Shaping a minibinder for D-alanyl-D-alanine dipeptidase

The binder covers a surface of D-alanyl-D-alanine dipeptidase made mostly of loops, where aromatic and aliphatic side chains lie among acidic ones and exposed backbone. All structures and outcomes here come from computer prediction, so real binding may differ.

Target sequence: MPDKQQLIHITPETHRVELDLAYATANNFTGKPIYKEAHCLLLAPAEAGLRKAVELADSIGMKLRIFDAYRPPQAQQVLWDFLPDPTFIAELGRGSNHSRGTALDLTLIDSNGEALDMGTGFDAMVKESEHFHKGLPQHVQRNRLLLLGIMHAAGFTHIASEWWHYEIPGSRALPIIDNSESGPLKLM

Starting binder, 67 residues: EPPRLSPEDEERAQRIYRAYRAARGARGLAALLRIVRADSGDAMSEEELRAFVWAFMRRYMFRMRIN

Here is the predicted structure of the unmutated complex.
Amino acid sequence: MPDKQQLIHITPETHRVELDLAYATANNFTGKPIYKEAHCLLLAPAEAGLRKAVELADSIGMKLRIFDAYRPPQAQQVLWDFLPDPTFIAELGRGSNHSRGTALDLTLIDSNGEALDMGTGFDAMVKESEHFHKGLPQHVQRNRLLLLGIMHAAGFTHIASEWWHYEIPGSRALPIIDNSESGPLKLM
Amino acid sequence: EPPRLSPEDEERAQRIYRAYRAARGARGLAALLRIVRADSGDAMSEEELRAFVWAFMRRYMFRMRIN
Repeated sequence: MPDKQQLIHITPETHRVELDLAYATANNFTGKPIYKEAHCLLLAPAEAGLRKAVELADSIGMKLRIFDAYRPPQAQQVLWDFLPDPTFIAELGRGSNHSRGTALDLTLIDSNGEALDMGTGFDAMVKESEHFHKGLPQHVQRNRLLLLGIMHAAGFTHIASEWWHYEIPGSRALPIIDNSESGPLKLM
Repeated sequence: EPPRLSPEDEERAQRIYRAYRAARGARGLAALLRIVRADSGDAMSEEELRAFVWAFMRRYMFRMRIN
């Protein structure tokens, strides 16, 4: 039997996804890599949802590219220490659903290997990143609806503020998984 | 308490905000940091850079959160 809260390793080879784990690179808010190792990990419900989402994307000639998945609470602490302001960084007490192993940040990749135009980039802190923002070009709305449809059909739900973020319903009730509890593949 | 922009920093902040907007809404917070570094060169210590970025975000980006 798996231990409770066992994270599953997600790779391009095992799950047919692309990985672009932004927090494992300097291309993040702090300007320095936050993750020591670039591992993509998910709890079983989210891993199963991801496999379904990949099948649905494949059925229309597309792939998924993952920007973030399991995020150790230690990474949230690094963000907080850089900018200790609850306006921008969630306090560690509440935590992020990424740290519960059931959230994904992702986009769609077309058959030419190009990311669909979603109107704003991953982690763009502008109100145009909100779902259904008025004034988005029609093709952007269609592209966001494609991702929304795929992820909801795969058992995820969205949050209003971020077009890239999807999570398993009920994630908030799950415990935060500390870096020490993430299994053999430590991000930090 | 979040730091406040000095009068000298106000002109820098406006210049940076124009560059950030011209970059089509910035490609994320990493783009903001790159623009600030490019503008300041070696004139800011890391602590000064962090304080400037914090004050900048309070002024121009106060309704946004990293989740």

Each trial makes replacements in the incumbent, the best design so far. Replacements are always in the binder, and target residues are marked as such.

Problem 1. Are W54->K and F62->D tolerated without loss of predicted affinity?

Solution. No, affinity is predicted to fall, and no reliable binding arrangement emerges. W54, in helix 3, rests on target L83, P84 and D85 and hydrogen-bonds to the last, while F62 only grazes target F88. Losing the broad tryptophan ring is a plausible cause, though the two changes are not separated.

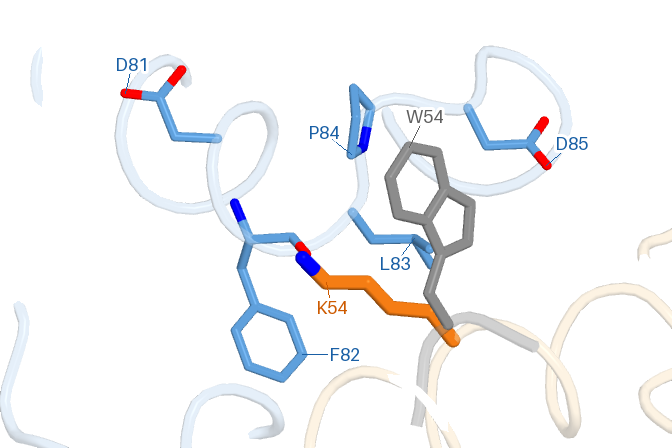
W54->K near target L83, P84 and D85, with the old side chain gray, the new one orange and target residues blue. Each close-up shows one of several predicted models, with close polar atoms joined by dashes; a bond that most other predictions lack is treated as absent in the text.

Problem 2. Can a variant with G25->S, A30->Y, R65->Y and N67->F out-bind the incumbent?

Solution. No, it is predicted to fall short, with no dependable placement. A30, in helix 2, sits against target N27 and N28, R65 against target F88, and the terminal N67 against target I159 and E162. Three new rings may crowd these sites. G25 has no steady contact.

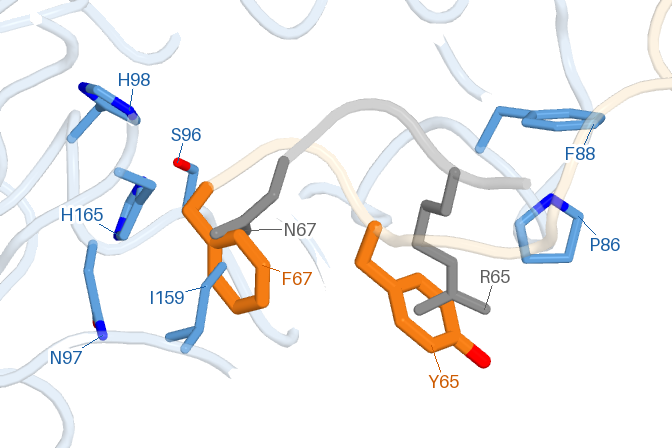
N67->F and R65->Y near target F88, H98 and I159.

Problem 3. Would F62->P, R63->P, M64->H and R65->Q hurt how the binder sticks?

Solution. No, they should actually help, by prediction, and this becomes the incumbent. In the binder's tail, P62 meets target M125, V126 and K127, and P63 brushes target T87. Where M64 only packed, H64 hydrogen-bonds to target T87, S161 and E162. Q65 keeps the bond to the target P86 backbone and extends its packing from target F88 to I89 and A90. The prolines may stiffen the tail, but the four share the credit.

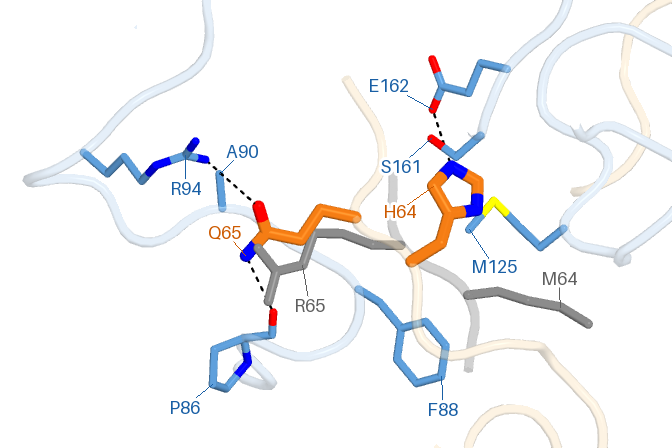
R65->Q and M64->H near target P86, F88, S161 and E162.

Problem 4. Do W54->R and Q65->R make the binder stickier?

Solution. No, it is modelled as less sticky. R54 retains only target L83, losing P84 and D85, and binder R58 leaves target F88. R65 adds a backbone bond with target T87 but brings positive charge near target R94. Lost packing and repulsion could both contribute.

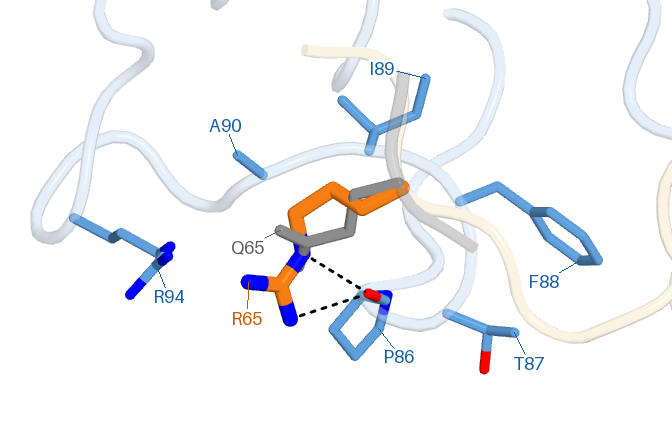
Q65->R near target T87, F88 and R94.

Problem 5. Do Y20->P, R50->K, R58->L and N67->V reduce affinity?

Solution. Yes, predicted affinity drops sharply, and the placement is uncertain. In the incumbent, Y20 and R50 hydrogen-bond to the backbones of target M125 and F82, R58 forms a salt bridge with target D85, and N67 sits against target E162. Leucine cannot supply that charge, and proline may disrupt helix 1.

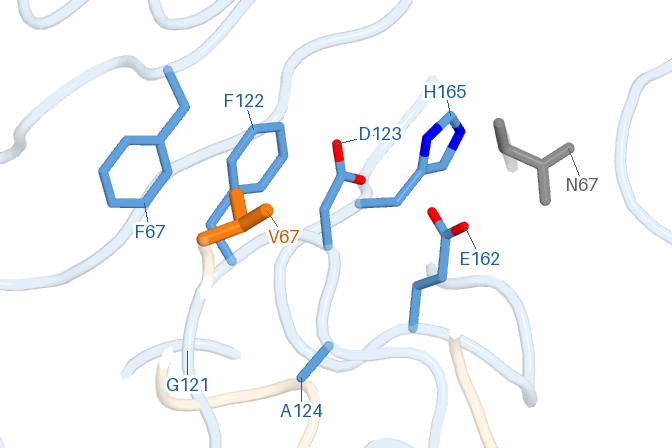
N67->V, laid onto the earlier design's pose, near target E162 and H165.

Problem 6. Are P2->H, A26->M, A30->H and M61->V tolerated without loss of predicted affinity?

Solution. No, some is lost. H30 keeps alanine's contacts and adds a hydrogen bond to target N27, and V61 still meets target F88. M26 merely grazes target G121, and position 2 has no steady contact. The contacts leave the decline unexplained.

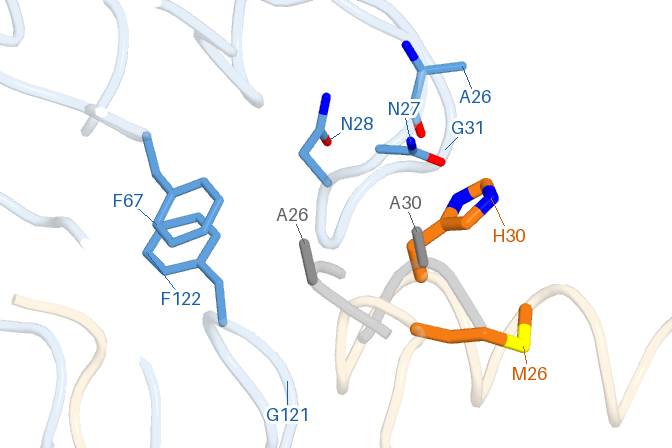
A30->H and A26->M near target N27, N28 and G121.

Problem 7. Can a variant with A26->L and A30->W out-bind the incumbent?

Solution. No, it is predicted to fall far short, without a trustworthy fit. Binder A26 skims target G121 and F122, and A30 lies against target N27 and N28. One or both sites may lack room for the added bulk.

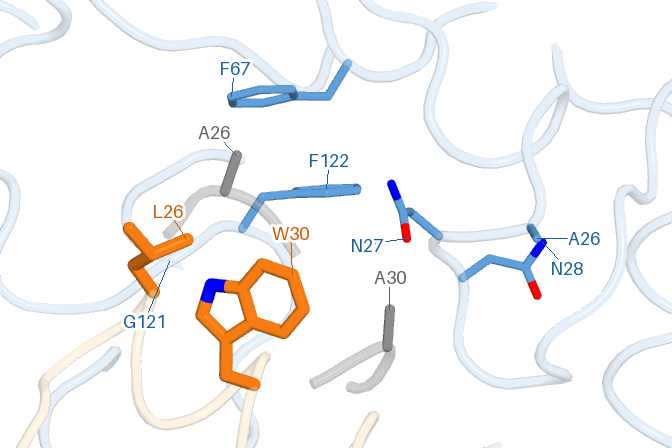
A30->W and A26->L, laid onto the earlier design's pose, near target N27, N28 and G121.

Problem 8. Would R21->F, R27->I, L33->Y and Q65->R hurt binding?

Solution. Yes, they are predicted to hurt. R21 and R27 give up salt bridges to target E128 and D20, which hydrophobic side chains cannot replace. Y33 trades target F29 for G31 and F82, and R65 loses target I89. The missing charge pairs are reasonable suspects.

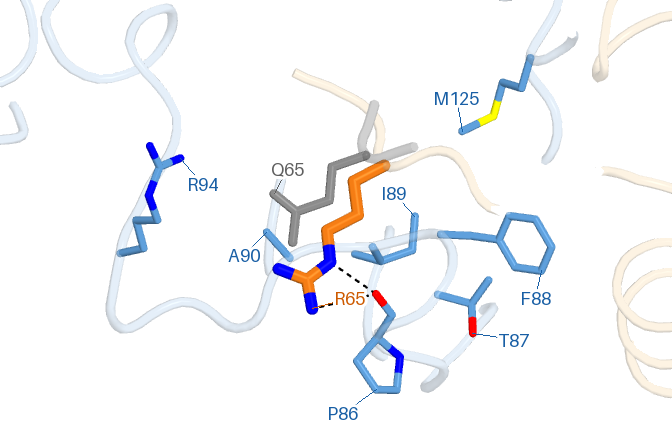
Q65->R near target P86, F88 and A90.

Problem 9. Do A26->G and G28->T make the binder stickier?

Solution. Yes, it is predicted to be stickier, and it becomes the incumbent. In the loop before helix 2, G26 gains a backbone hydrogen bond with target G121. T28 packs against that same glycine, surrendering G28's backbone bond with target F122. Binder H64 also gains a hydrogen bond to target E130. Together, the pair may seat the loop better.

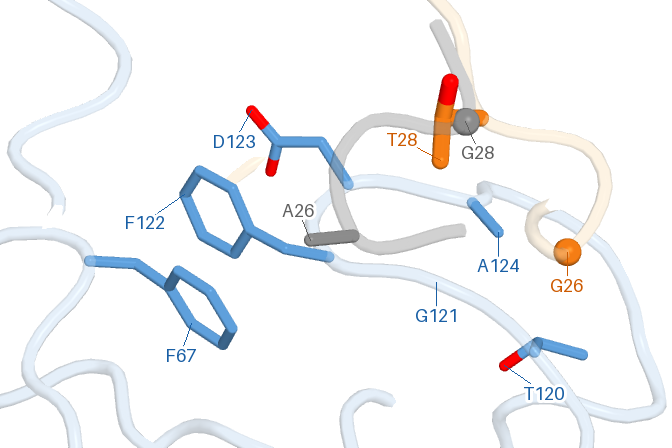
G28->T and A26->G near target G121 and F122.

Problem 10. Do M57->L and I66->W reduce affinity?

Solution. Yes, the computed loss is large. L57, in helix 3, swaps target F29 for M125. W66 keeps its backbone bond with target F88 but swaps target I89 for D123. Binder L29 loses its backbone bond with target D123, and M61 and P62 lose packing, suggesting that the large ring may displace its neighbors.

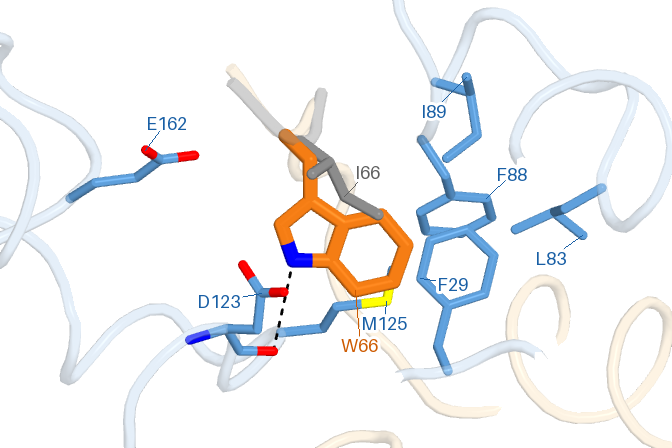
I66->W near target F29, I89, D123 and M125.

Problem 11. Are A30->L, R37->I, Q65->H and N67->Q tolerated without loss of predicted affinity?

Solution. No, much is lost, and no convincing complex forms. R37 has no steady contact, but A30 touches target N27 and N28, Q65 lies along target F88 to A90, and N67 hydrogen-bonds to target E162. Larger side chains may fit these sites poorly, even glutamine with its similar amide.

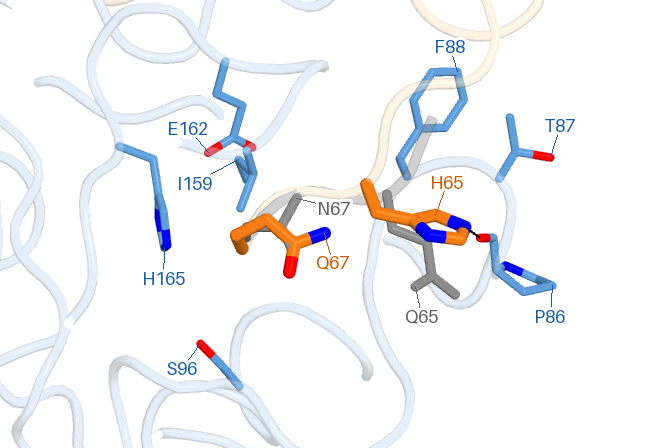
N67->Q and Q65->H near target F88, I159 and E162.

Problem 12. Can a variant with T28->G, V53->I, P62->Y and Q65->R out-bind the incumbent?

Solution. No, it is predicted to trail badly. G28 regains the bond with target F122, Y62 bonds to target M125 and E130, R65 matches glutamine's contacts, and I53 loses a faint touch on target F29. However, binder R27, L29 and H64 lose their bonds to target E128, D123 and E130, respectively. Those losses may outweigh the gains.

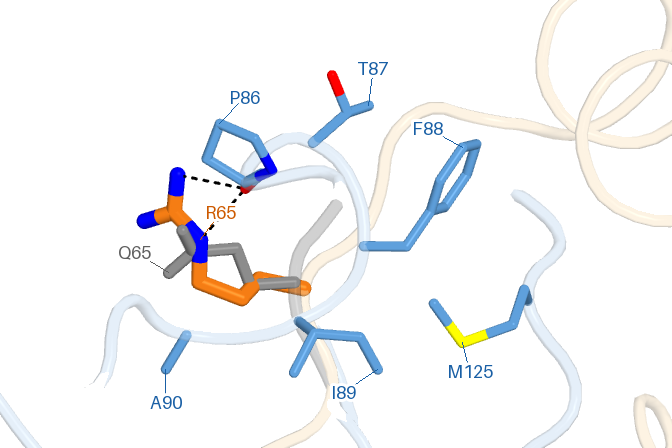
Q65->R near target P86, F88 and I89.

Problem 13. Would G26->A and A30->Y hurt binding?

Solution. Yes, they are expected to hurt. Binder A26 keeps the bond with target G121, while Y30 shifts from target N28 toward target A26. Despite gains elsewhere, binder L29 and R58 lose hydrogen bonds to target D123 and T87. The tyrosine may nudge helix 2 out of place.

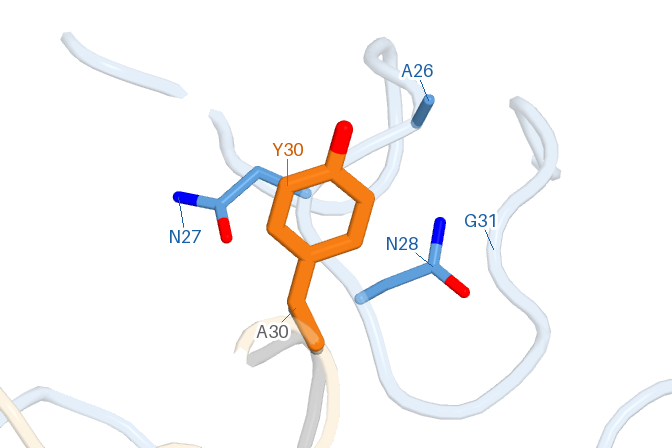
A30->Y near target A26, N27 and N28.

Problem 14. Do L33->H and A51->L make the binder stickier?

Solution. Yes, stickier in the prediction, and this becomes the incumbent. L33 touched only target T30, whereas H33 also reaches target G31 and F82 and hydrogen-bonds to the target F29 backbone, as a polar ring can. Binder V53 now packs against target F29. Position 51 has no steady contact, so histidine is the likelier contributor, though it is not tested alone.

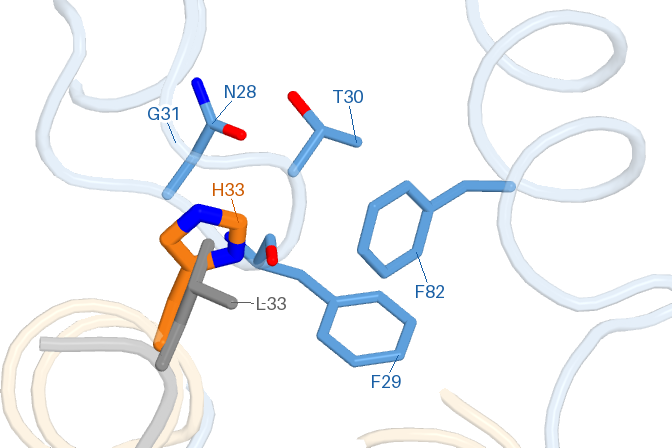
L33->H near target F29, T30, G31 and F82.

Problem 15. Do R27->Q and I66->M reduce affinity?

Solution. No, predicted affinity stays about the same, and the incumbent remains. Q27 loses the salt bridge with target E128, but binder R21 picks it up. M66 keeps target I89 and the backbone bond with target F88, exchanging target F29 and M125 for Y23 and D123. These trades may cancel.

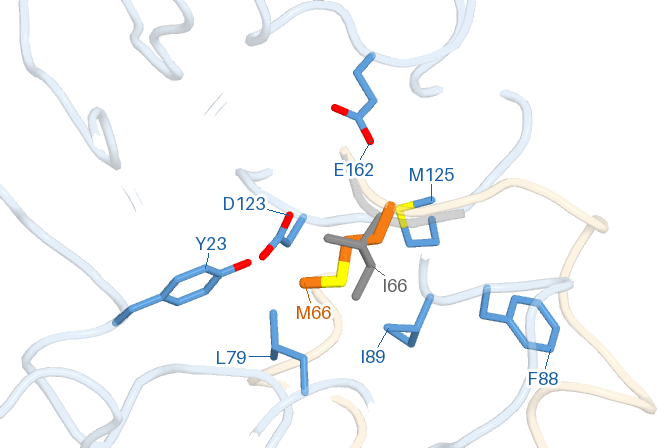
I66->M near target Y23, F88, I89 and D123.

Problem 16. Are A30->F and N67->D tolerated without loss of predicted affinity?

Solution. No, it falls steeply. F30 adds contact with target A26, but binder H33 loses target T30 and F82, and binder R34 loses its bond to target N27. D67 gains bonds to target S96 and H98 yet places negative charge near target E167. Crowding and repulsion are both plausible.

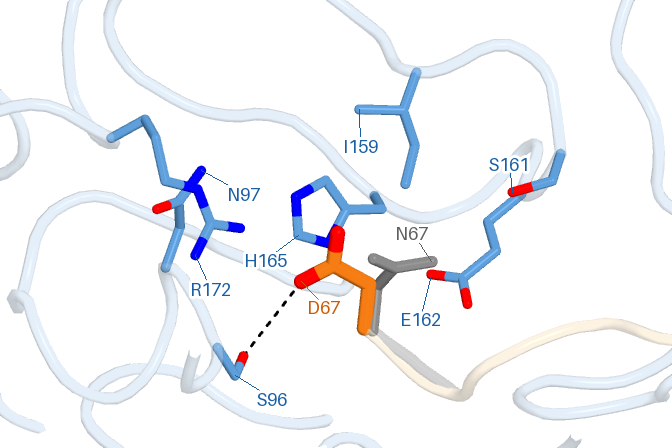
N67->D near target S96, E162 and H165.

The best design comes from trial 14 and also carries the replacements of trials 3 and 9. It is predicted to bind far better than the start, with a confidently modelled interface.

Final binder: EPPRLSPEDEERAQRIYRAYRAARGGRTLAALHRIVRADSGDAMSEEELRLFVWAFMRRYMPPHQIN

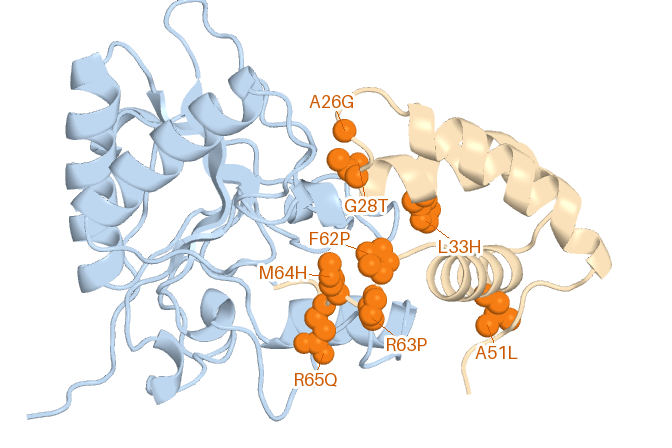
The final complex, with the target pale blue, the binder pale orange and side chains that differ from the start as orange spheres.

The predictions favor hydrophobic cover for target F29, L83, F88, I89 and M125, supplied by binder L29, V53, W54, M57, M61 and I66, with methionine a possible alternative at 66. They favor arginines at binder 58 and at 27 or 21, facing target D85 and E128. Binder H33, R34, R50, H64, Q65 and N67 provide hydrogen bonds, and the G26/T28 pair and prolines at 62 and 63 appear to suit the binder's loops.

Because replacements always come in groups, the cautions are inferences. In the binder, the predictions favor keeping alanine at 30 and asparagine at 67, since every variant changing either fares worse. They also favor avoiding charge in place of W54, a large ring at 66, and arginine in place of Q65.